# An antibody Fv against an arginine transporter, residue by residue

Our target was an arginine transporter from Alphaproteobacteria, possibly a single domain of it: MKTFAFAAALAVFSVPVIEAHAGPIESACLRSDRPGASRGLCGCIQNAADLTLTRGDQKQAARFFRDPHEAQEVRQSDRRRDAAFWERYRRFGATAEAFCS

Our starting binder was an antibody Fv with these chains: VH: QVQLVQSGAEVKKPGASVKVSCKASGYLVFLIMIHWVRQAPGQGLEWMGYIVMHNGITKYHQNFKDRVTMTRDTSISTAYMELSRLRSDDTAVYYCARRDRFFGGSGGFDYWGQGTTVTVSS VL: DIVMSQSPSSLSASVGDRVTITCKSSQSLLYSYGGYYRLAWYQQKPGKSPKLLIYYAKFLQSGVPDRFSGSGSGTDFTLTISSLQPEDFATYYCQQFYSGTTFGQGTKLEIK

Folding the sequences together gives this model.
């Protein structure tokens, strides 16, 4: 009879500290290939998004950082939903420029 | 809508410096990068570097990094490129160009200035 | 620097021809976020600033005729003009924007 001593490990996981989240715009901004991206700038842009875009709008806008061709399609779309979204997105951009420049 | 308007032509002697301006107009100007590209007569496009308008971060191509300085003045939405210790082979058209990444832009240079001719002759 | 090699350096073609210009990069231009190749194509006519034709290797810039198309992957990219028009006489450049930027040396397209 041979005793196998596996070290029982235990582990556990440290629960990851889930910070109060970087919102979807901040996360996409920080992952982008923009050389001026920083936590300060991307956080400021997220604050502008919180003032001007719904949560669903922010998820759509965050995709534009990853998949920028989709923004061109939405800008050029004749659909009323897309035109309404684009107007809020333009206001978001103007707010970000005013707050974060 | 978006326009890049450059300063006028310059004639310089070897050893001098030149400073070319590029005024950007259009919304969201602070979130763009302004790139500088030159083209010698009959030659291709040569990238020199960029400046990020909102914070002034620059990157210079190694061939120019000892002679080029890029700056900006955000209050007038203007970028500057200064090239020092000019040589005759610096004779070229100097372009500014924009890369807009905030709104899902093209990633390429979608707007170009009209070009500034710099002639360096003894 | 990422080296961009264009081929051919010049070519002559007739109106109506299908024209193909190639561009090869010294490394992959695929960025991990977004999954698009960081490559663009430009047209430049004498005395004018370059004009963006194609971005992210394959997407047509607004206002560019649909006879222009881009393709490719990895390190090998192609600009195609499906039916050459007289106004397409120009020099064409590829550009990488993966790390800094580099242009190909250009391809001069002349009408026969």
């Amino acid at each position: 009879m041979k005793t196998f001593a596996f070290a029982a490990a235990l582990a556990v996981f440290s629960v990851p500290v889930i910070e109060a989240h970087a919102g979807p715009i901040e996360s996409a901004c920080l992952r982008s290939d923009r050389p001026g991206a920083s936590r300060g700038l991307c956080g400021c842009i997220q604050n502008a998004a919180d003032l001007t875009l719904t949560r669903g709008d922010q998820k759509q806008a965050a995709r534009f950082f990853r998949d920028p061709h989709e923004a061109q399609e939405v800008r050029q779309s004749d659909r009323r939903r897309d035109a309404a979204f684009w107007e809020r997105y333009r206001r978001f951009g103007a707010t970000a420029e005013a707050f974060c420049s | 809508q978006v326009q890049l308007v450059q300063s006028g032509a310059e004639v310089k002697k070897p050893g001098a410096s030149v400073k070319v301006s590029c005024k950007a107009s259009g919304y969201l100007v602070f979130l763009i990068m302004i790139h500088w590209v030159r083209q010698a007569p009959g030659q291709g496009l040569e990238w020199m570097g960029y400046i990020v308008m909102h914070n002034g971060i620059t990157k210079y191509h190694q061939n120019f990094k000892d002679r080029v300085t890029m700056t900006r003045d955000t209050s007038i939405s203007t970028a500057y490129m200064e090239l020092s210790r000019l040589r005759s082979d610096d004779t070229a058209v100097y372009y500014c160009a924009r890369r807009d990444r905030f709104f899902g832009g093209s990633g390429g240079f979608d707007y170009w200035g009209q070009g500034t001719t710099v002639t360096v002759s003894s | 620097d990422i080296v961009m090699s264009q081929s051919p350096s010049s070519l002559s073609a007739s109106v109506g021809d299908r024209v193909t210009i190639t561009c090869k990069s010294s490394q992959s231009l695929l960025y991990s976020y977004g999954g698009y190749y960081r490559l663009a194509w430009y047209q430049q006519k004498p005395g004018k600033s370059p004009k963006l034709l194609i971005y992210y290797a394959k997407f047509l810039q607004s206002g560019v005729p649909d006879r222009f198309s881009g393709s490719g992957s990895g390190t090998d990219f192609t600009l195609t003009i499906s039916s050459l028009q007289p106004e397409d006489f120009a020099t064409y450049y590829c550009q990488q924007f993966y790390s800094g930027t580099t242009f190909g040396q250009g391809t001069k397209l002349e009408i026969k």

Let's begin with the site. The VH CDR-H3 loop laid Phe102 and Phe103 against a largely hydrophobic target patch that included Ile45, Tyr89 and Phe92. On a target loop running from Ser32 to Ala37, Asp33 formed salt bridges with VH Arg99, VH Arg101 and VL Arg38. CDR-H1 reached the target helix around Glu97, while VL covered target residues Phe65 to His69.

Binder residues carry a VH or VL label, and numbering is sequential along each chain. The structures and outcomes were all computed rather than measured, so take every effect on binding as a prediction.

## The VL contacts and the rim of the site

The first trial combined VH Asn55Gly + VL Gly34Ala + VL Tyr56Lys, and computed binding went down relative to the start. VL Tyr56 had rested against target Pro68, while the other two residues only grazed the target. The variant could not be placed reliably, and this trial alone could not assign the loss to any one replacement.

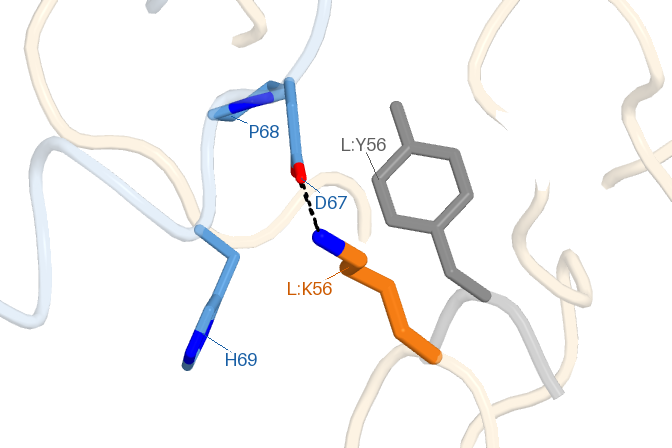
VL Tyr56Lys beside target Asp67, Pro68 and His69, with the old side chain gray, the new one orange and target residues blue, as in all close-ups. These views use one predicted model apiece and draw its polar contacts as dashes; the text follows the consensus of the predictions, so the two can differ.

Next came VH Val29Thr, which left predicted binding about where it was. The valine had only brushed target Glu97, and threonine is similar in size and shape. That may explain the indifference, although the new contacts were uncertain.

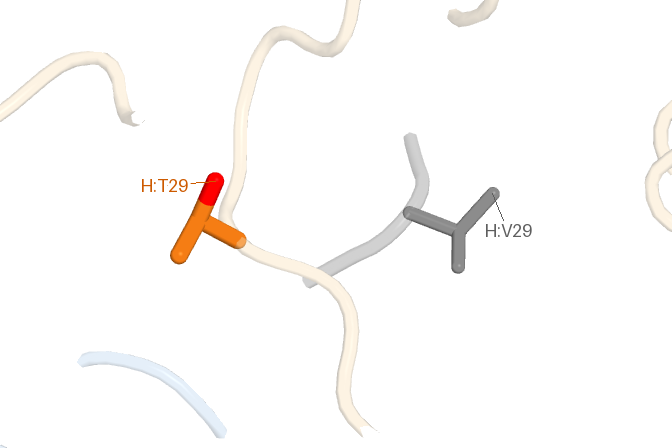
VH Val29Thr overlaid on the earlier pose, with no target residue near enough to draw.

VL Tyr33His was predicted to weaken binding. The tyrosine had nestled against target Arg31, Ser32, Phe65 and Arg66. Histidine may have suited that spot less well, but without a dependable pose the cause remained open.

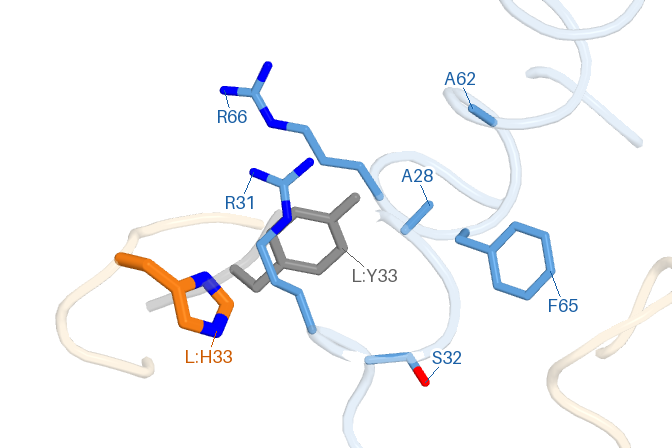
VL Tyr33His overlaid on the earlier pose, near target Arg31, Ser32, Phe65 and Arg66.

With VL Arg38His, computed binding held steady. The arginine had formed a salt bridge with target Asp33, which a shorter, mostly neutral histidine would be unlikely to reproduce. We might infer that this bridge was dispensable, though the histidine's position was unresolved.

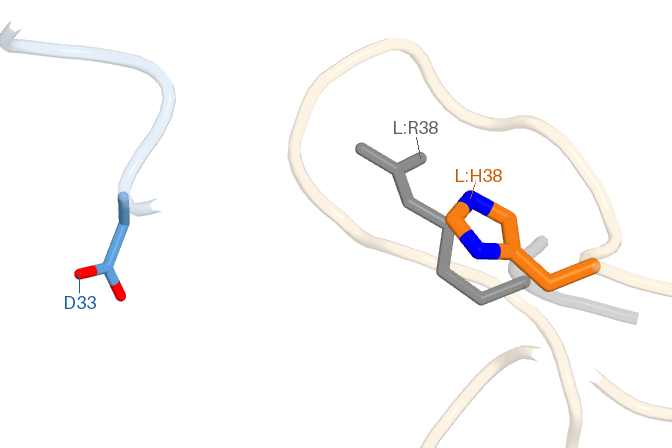
VL Arg38His next to target Asp33.

VL Tyr56Thr also made little difference in silico. A small polar side chain took the place of the ring lying against target Pro68. Its contacts could not be established, but the result suggested that an aromatic ring was not essential here.

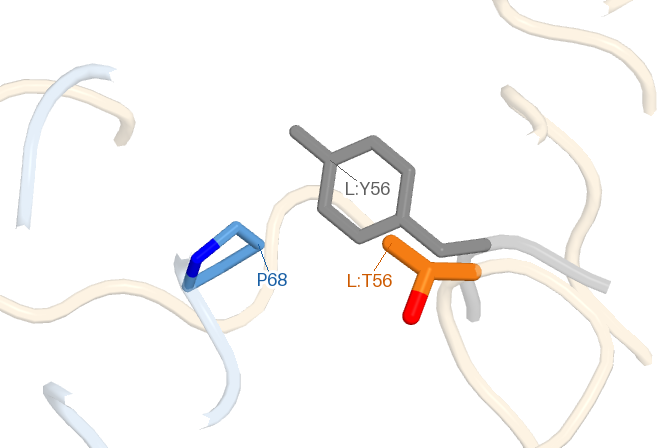
VL Tyr56Thr next to target Pro68.

The combination VH Leu31Tyr + VH Gly104Leu + VL Gly34Trp underperformed the start in silico. The backbone of VH Leu31 had hydrogen-bonded to target Arg34, and both glycines had only skimmed the surface. Every replacement added bulk, so crowding or lost loop flexibility was plausible, but there was no trustworthy pose to check.

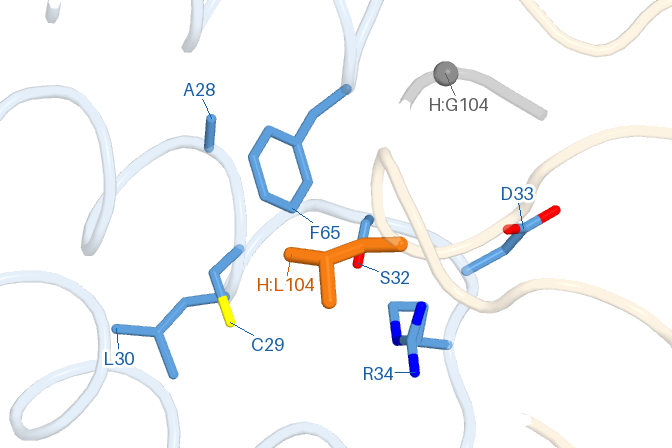
VH Gly104Leu overlaid on the earlier pose, with target residues including Cys29, Asp33, Arg34 and Phe65.

On its own, VL Gly34Tyr was expected to reduce affinity. The glycine had lightly touched target Arg66, and the tyrosine could not be located with confidence. Perhaps this part of CDR-L1 accommodated a large ring poorly. The starting design remained the running best.

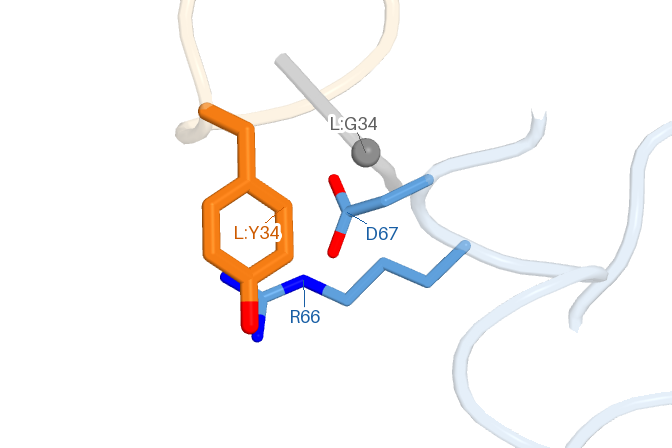
VL Gly34Tyr overlaid on the earlier pose, beside target Arg66 and Asp67.

## CDR-H3 and the hydrophobic patch

Now to VH Arg101Trp, with which computed binding went up sharply. The arginine had paired with target Asp33 and leaned on Arg34. Tryptophan gave up the salt bridge, packed against target Arg34, Ala37, Leu41 and Ile45, and hydrogen-bonded to the backbone of Pro35. Its own backbone bonded to target Arg34.

CDR-H1 shifted too. The backbones of VH Phe30 and VH Leu31 gained hydrogen bonds to target Glu97, while some earlier contacts disappeared, including the VH Leu31 bond to target Arg34. An indole offers both a broad nonpolar face and a hydrogen-bond donor, and either could have helped seat the binder against the target loop. This variant became the running best.

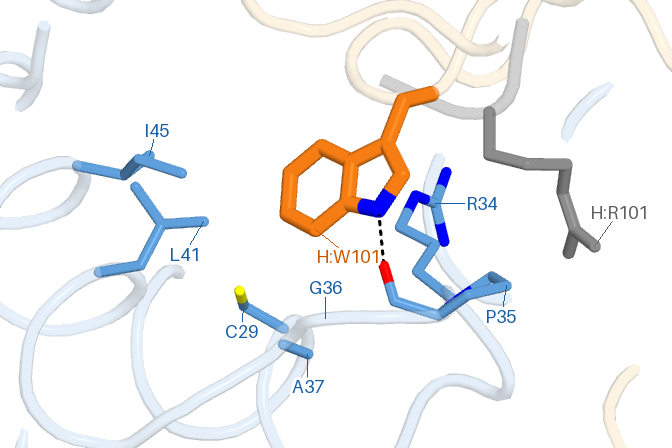
VH Arg101Trp among target Arg34, Pro35, Ala37, Leu41 and Ile45.

On that background came VH Phe30Thr + VH Phe102Trp + VL Tyr36Asn, and the modelled interface deteriorated badly. VH Phe102 had lain against target Ile45, Phe92, Gly93 and Ala96. The larger tryptophan kept Ile45 but otherwise moved to target Cys29, Leu41 and Phe65, and neighbouring VH Trp101 lost its own contact with Ile45.

Meanwhile, VL Asn36 scarcely reached target Asp67, where the tyrosine had packed, and VH Thr30 kept the backbone bond to target Glu97. Two adjacent tryptophans may have competed for space, but the trial did not isolate that effect. None of these replacements was kept.

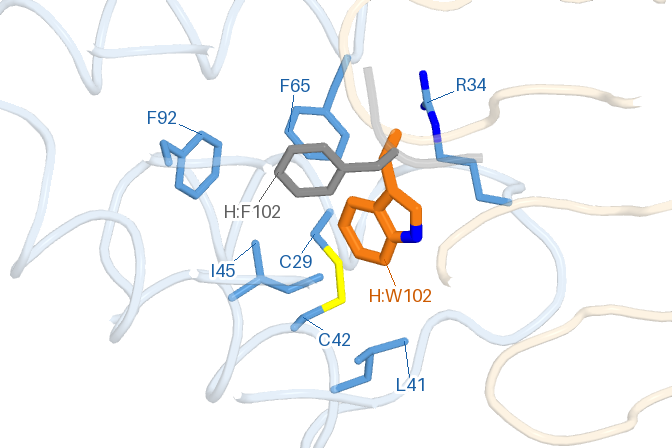
VH Phe102Trp among target Cys29, Leu41, Ile45, Phe65 and Phe92.

## The flanks at target Arg66 and Glu97

VL Gly34Asn was predicted to strengthen binding. Where glycine had made only glancing contact with target Arg66 and Asp67, asparagine packed against Arg66 and hydrogen-bonded to its backbone. Recall that tyrosine here had underperformed on the starting design. A compact amide probably fitted better, and asparagine also tolerates some backbone shapes usually adopted by glycine. It joined VH Trp101 in the running best.

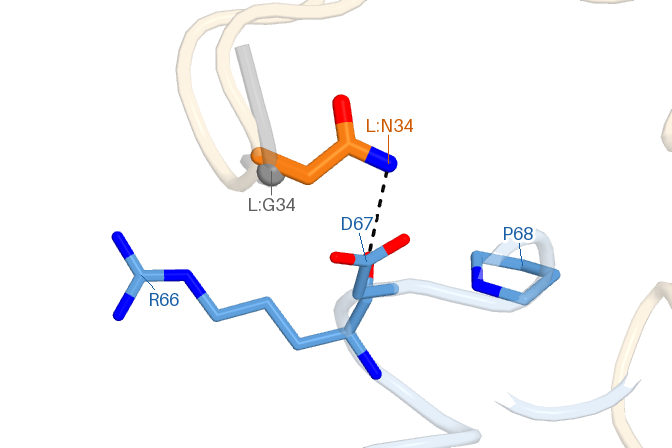
VL Gly34Asn beside target Arg66, Asp67 and Pro68.

After VH Phe30Leu, expected affinity was essentially unchanged. Leucine preserved the backbone bond to target Glu97 and the contact with Ser101, trading packing on Cys100 for packing on Glu97. Hydrogen bonds from VH Asn55 and VH Phe102 to the target loop dropped out at no evident cost. The ring seemed optional, but the running best stayed as it was.

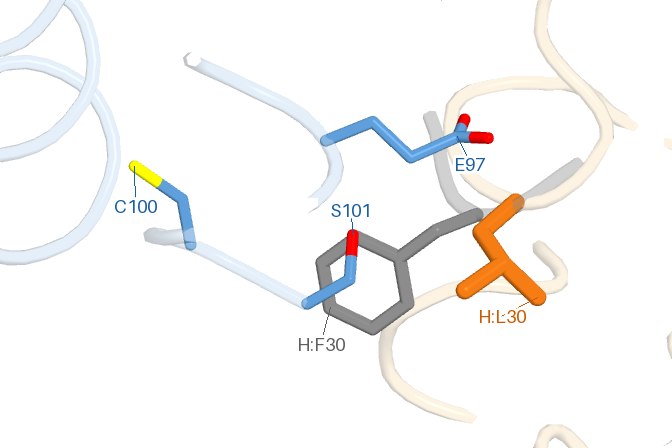
VH Phe30Leu beside target Glu97, Cys100 and Ser101.

VL Phe59His performed on a par with the running best in silico. Histidine stayed against target His69 and added a hydrogen bond to it, while VL Tyr36 picked up target Pro68. Why no predicted gain? Possibly the new bond merely replaced one with water. The replacement was left behind.

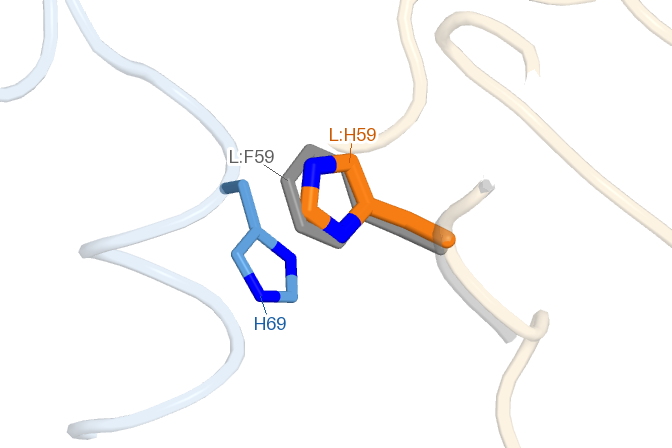
VL Phe59His next to target His69.

With VH Val29Thr + VH Phe30Arg + VH Ile57Glu, the modelled interface improved. VH positions 29 and 30 both kept their backbone bonds to target Glu97. The arginine gave up the ring's contact with target Cys100, lay along Glu97 and Ser101, and added a hydrogen bond to Ser101. In CDR-H2, the glutamate bonded to the backbone of target Gly36, which isoleucine had hardly reached, while VH Asn55 lost its bond there.

These new polar contacts may have suited the edge of the site. VH Val29Thr had been neutral alone on the starting design, but the other two were never isolated, so the credit belonged to the group. All three entered the running best.

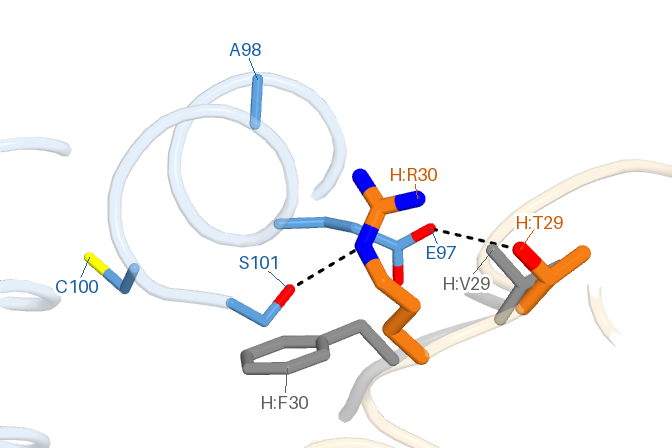
VH Phe30Arg + VH Val29Thr near target Glu97, Ala98, Cys100 and Ser101.

## CDR-H3 and the neighbouring VL loops

VH Phe102Glu + VH Gly105Gln + VL Tyr36Ala was expected to reduce affinity greatly. Glutamate made no lasting contact where phenylalanine had covered the hydrophobic patch, and VH Trp101 lost its hydrogen bonds to target Arg34 and Pro35. Alanine gave up the tyrosine's bond to target Asp67 and its packing on Asp67 and His69. VH position 105 stayed marginal.

Placing a charge against nonpolar residues is usually costly, although removing the VL ring could also have mattered. Notice that both large predicted losses so far had altered VH Phe102 and VL Tyr36 together, so their contributions could not be separated.

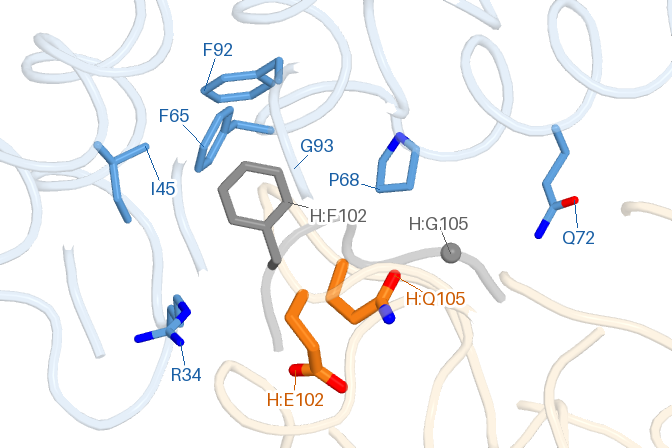
VH Phe102Glu + VH Gly105Gln with target residues including Arg34, Ile45, Pro68, Gln72 and Phe92.

For VH Gly105Ser, computed binding stayed level. Glycine had been in faint contact with target Pro68, His69 and Gln72, and serine merely brushed Pro68 and Gln72. Its hydroxyl apparently found no useful partner, and the glycine was retained.

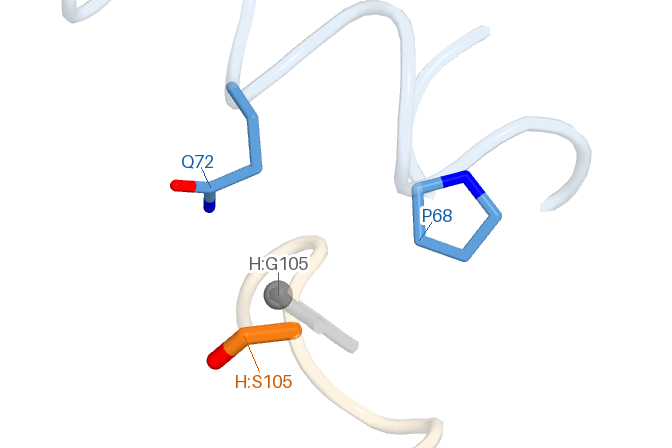
VH Gly105Ser near target Pro68 and Gln72.

Then came VH Arg30Ser + VH Trp101Gln + VL Tyr33Gly, with no appreciable change in predicted affinity. Serine kept the hydrogen bonds to target Glu97 and Ser101. Glutamine lost tryptophan's packing on target Ala37, Leu41 and Ile45 but preserved the bonds to Arg34 and Pro35. Glycine surrendered nearly all the tyrosine's contacts. Elsewhere, VH Tyr27 and VH His54 gained contacts with target Ala94 and Gly36, respectively, while VH Phe102 lost some of its own.

This result refined our reading of VH position 101. Tryptophan and glutamine both carry a side-chain NH donor, so their shared hydrogen bonding may have mattered more than ring size. Compensation among the replacements was also possible. The running best did not change.

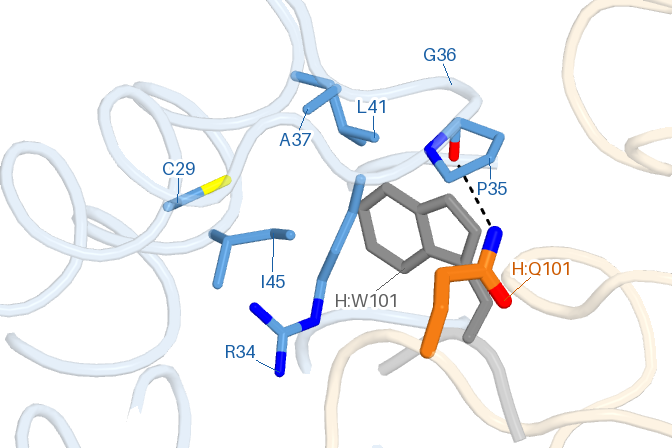
VH Trp101Gln among target Arg34, Pro35, Ala37, Leu41 and Ile45.

VL Tyr33Arg roughly matched the running best in silico and was not adopted. Tyrosine had touched target Arg31, Ser32 and Arg66. Arginine concentrated on Arg31, packing against it and bonding to its backbone, but also bringing two positive charges together. VL Tyr31 lost its bond to the backbone of target Asp33. The gains and losses may simply have cancelled.

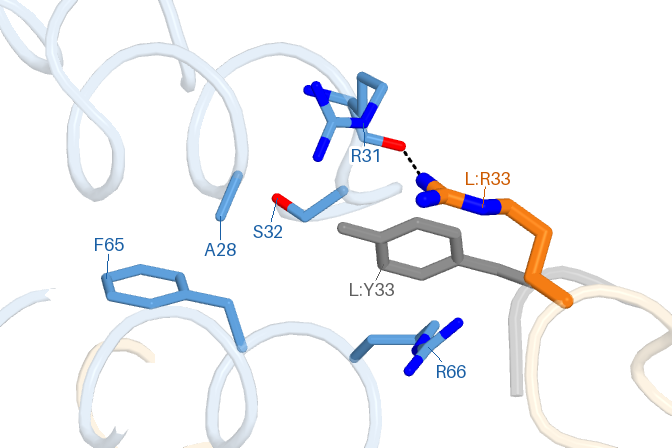
VL Tyr33Arg near target Arg31, Ser32, Phe65 and Arg66.

With VL Tyr56Lys, this time alone, computed binding went down. Both side chains lay against target Pro68, so the contacts did not explain the drop. Since threonine had been tolerated earlier, lysine's charge or flexibility was a likelier cause than the missing ring. It may have contributed to the first trial's loss as well.

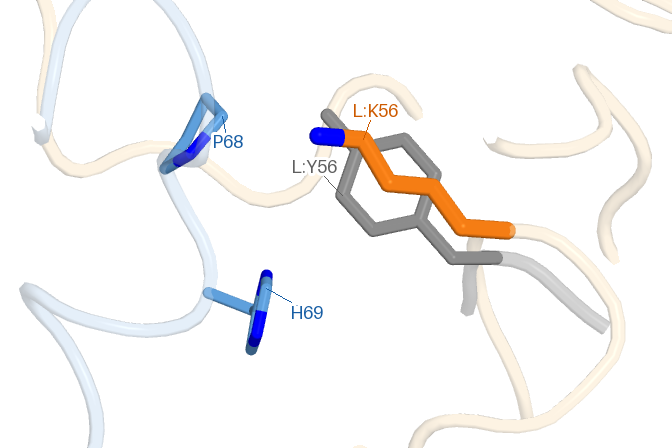
VL Tyr56Lys beside target Pro68 and His69.

## The interface as a whole

The best design overall carried VH Val29Thr + VH Phe30Arg + VH Ile57Glu + VH Arg101Trp + VL Gly34Asn. It far outperformed the start in silico, and its interface was modelled with confidence.

Its sequences were: VH: QVQLVQSGAEVKKPGASVKVSCKASGYLTRLIMIHWVRQAPGQGLEWMGYIVMHNGETKYHQNFKDRVTMTRDTSISTAYMELSRLRSDDTAVYYCARRDWFFGGSGGFDYWGQGTTVTVSS VL: DIVMSQSPSSLSASVGDRVTITCKSSQSLLYSYNGYYRLAWYQQKPGKSPKLLIYYAKFLQSGVPDRFSGSGSGTDFTLTISSLQPEDFATYYCQQFYSGTTFGQGTKLEIK

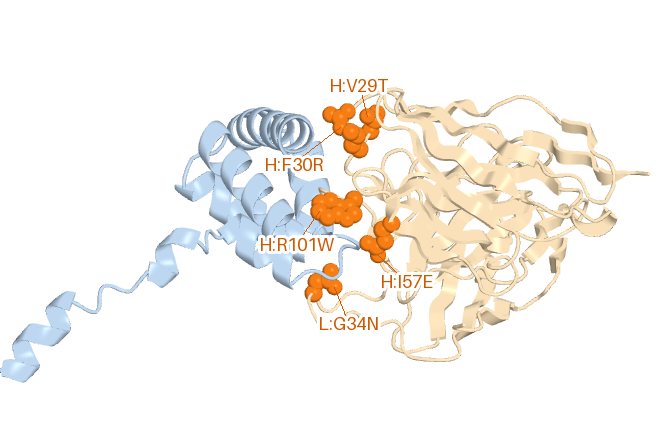
The whole final complex, with the target pale blue, the binder pale orange and side chains that differ from the start as orange spheres.

So what did this target want from a binder? At the centre, the predictions favored a neutral residue at VH 101 that could hydrogen-bond with the target loop at Arg34 and Pro35. Tryptophan gave the one large predicted gain from a single replacement, and glutamine was tolerated in combination. Beside it, they favored keeping phenylalanine at VH 102 against target Ile45 and Phe92, along with tyrosine at VL 36 against target Asp67, although those two were only ever changed together.

Around that centre, the predictions favored well-placed polar groups. Asparagine at VL 34 reached the backbone of target Arg66. As a set, VH Thr29, Arg30 and Glu57 kept the backbone bonds to target Glu97 and made side-chain bonds to Ser101 and Gly36. VH 30, VH 105, VL 38 and VL 59 each allowed some variation, while tolerance at VL 33 varied with the replacement or the background.

The predictions argued against lysine at VL 56, a bulky ring at VL 34, histidine at VL 33 and arginine at VH 101. They also strongly disfavored putting a charged or larger residue at VH 102 while stripping the ring from VL 36.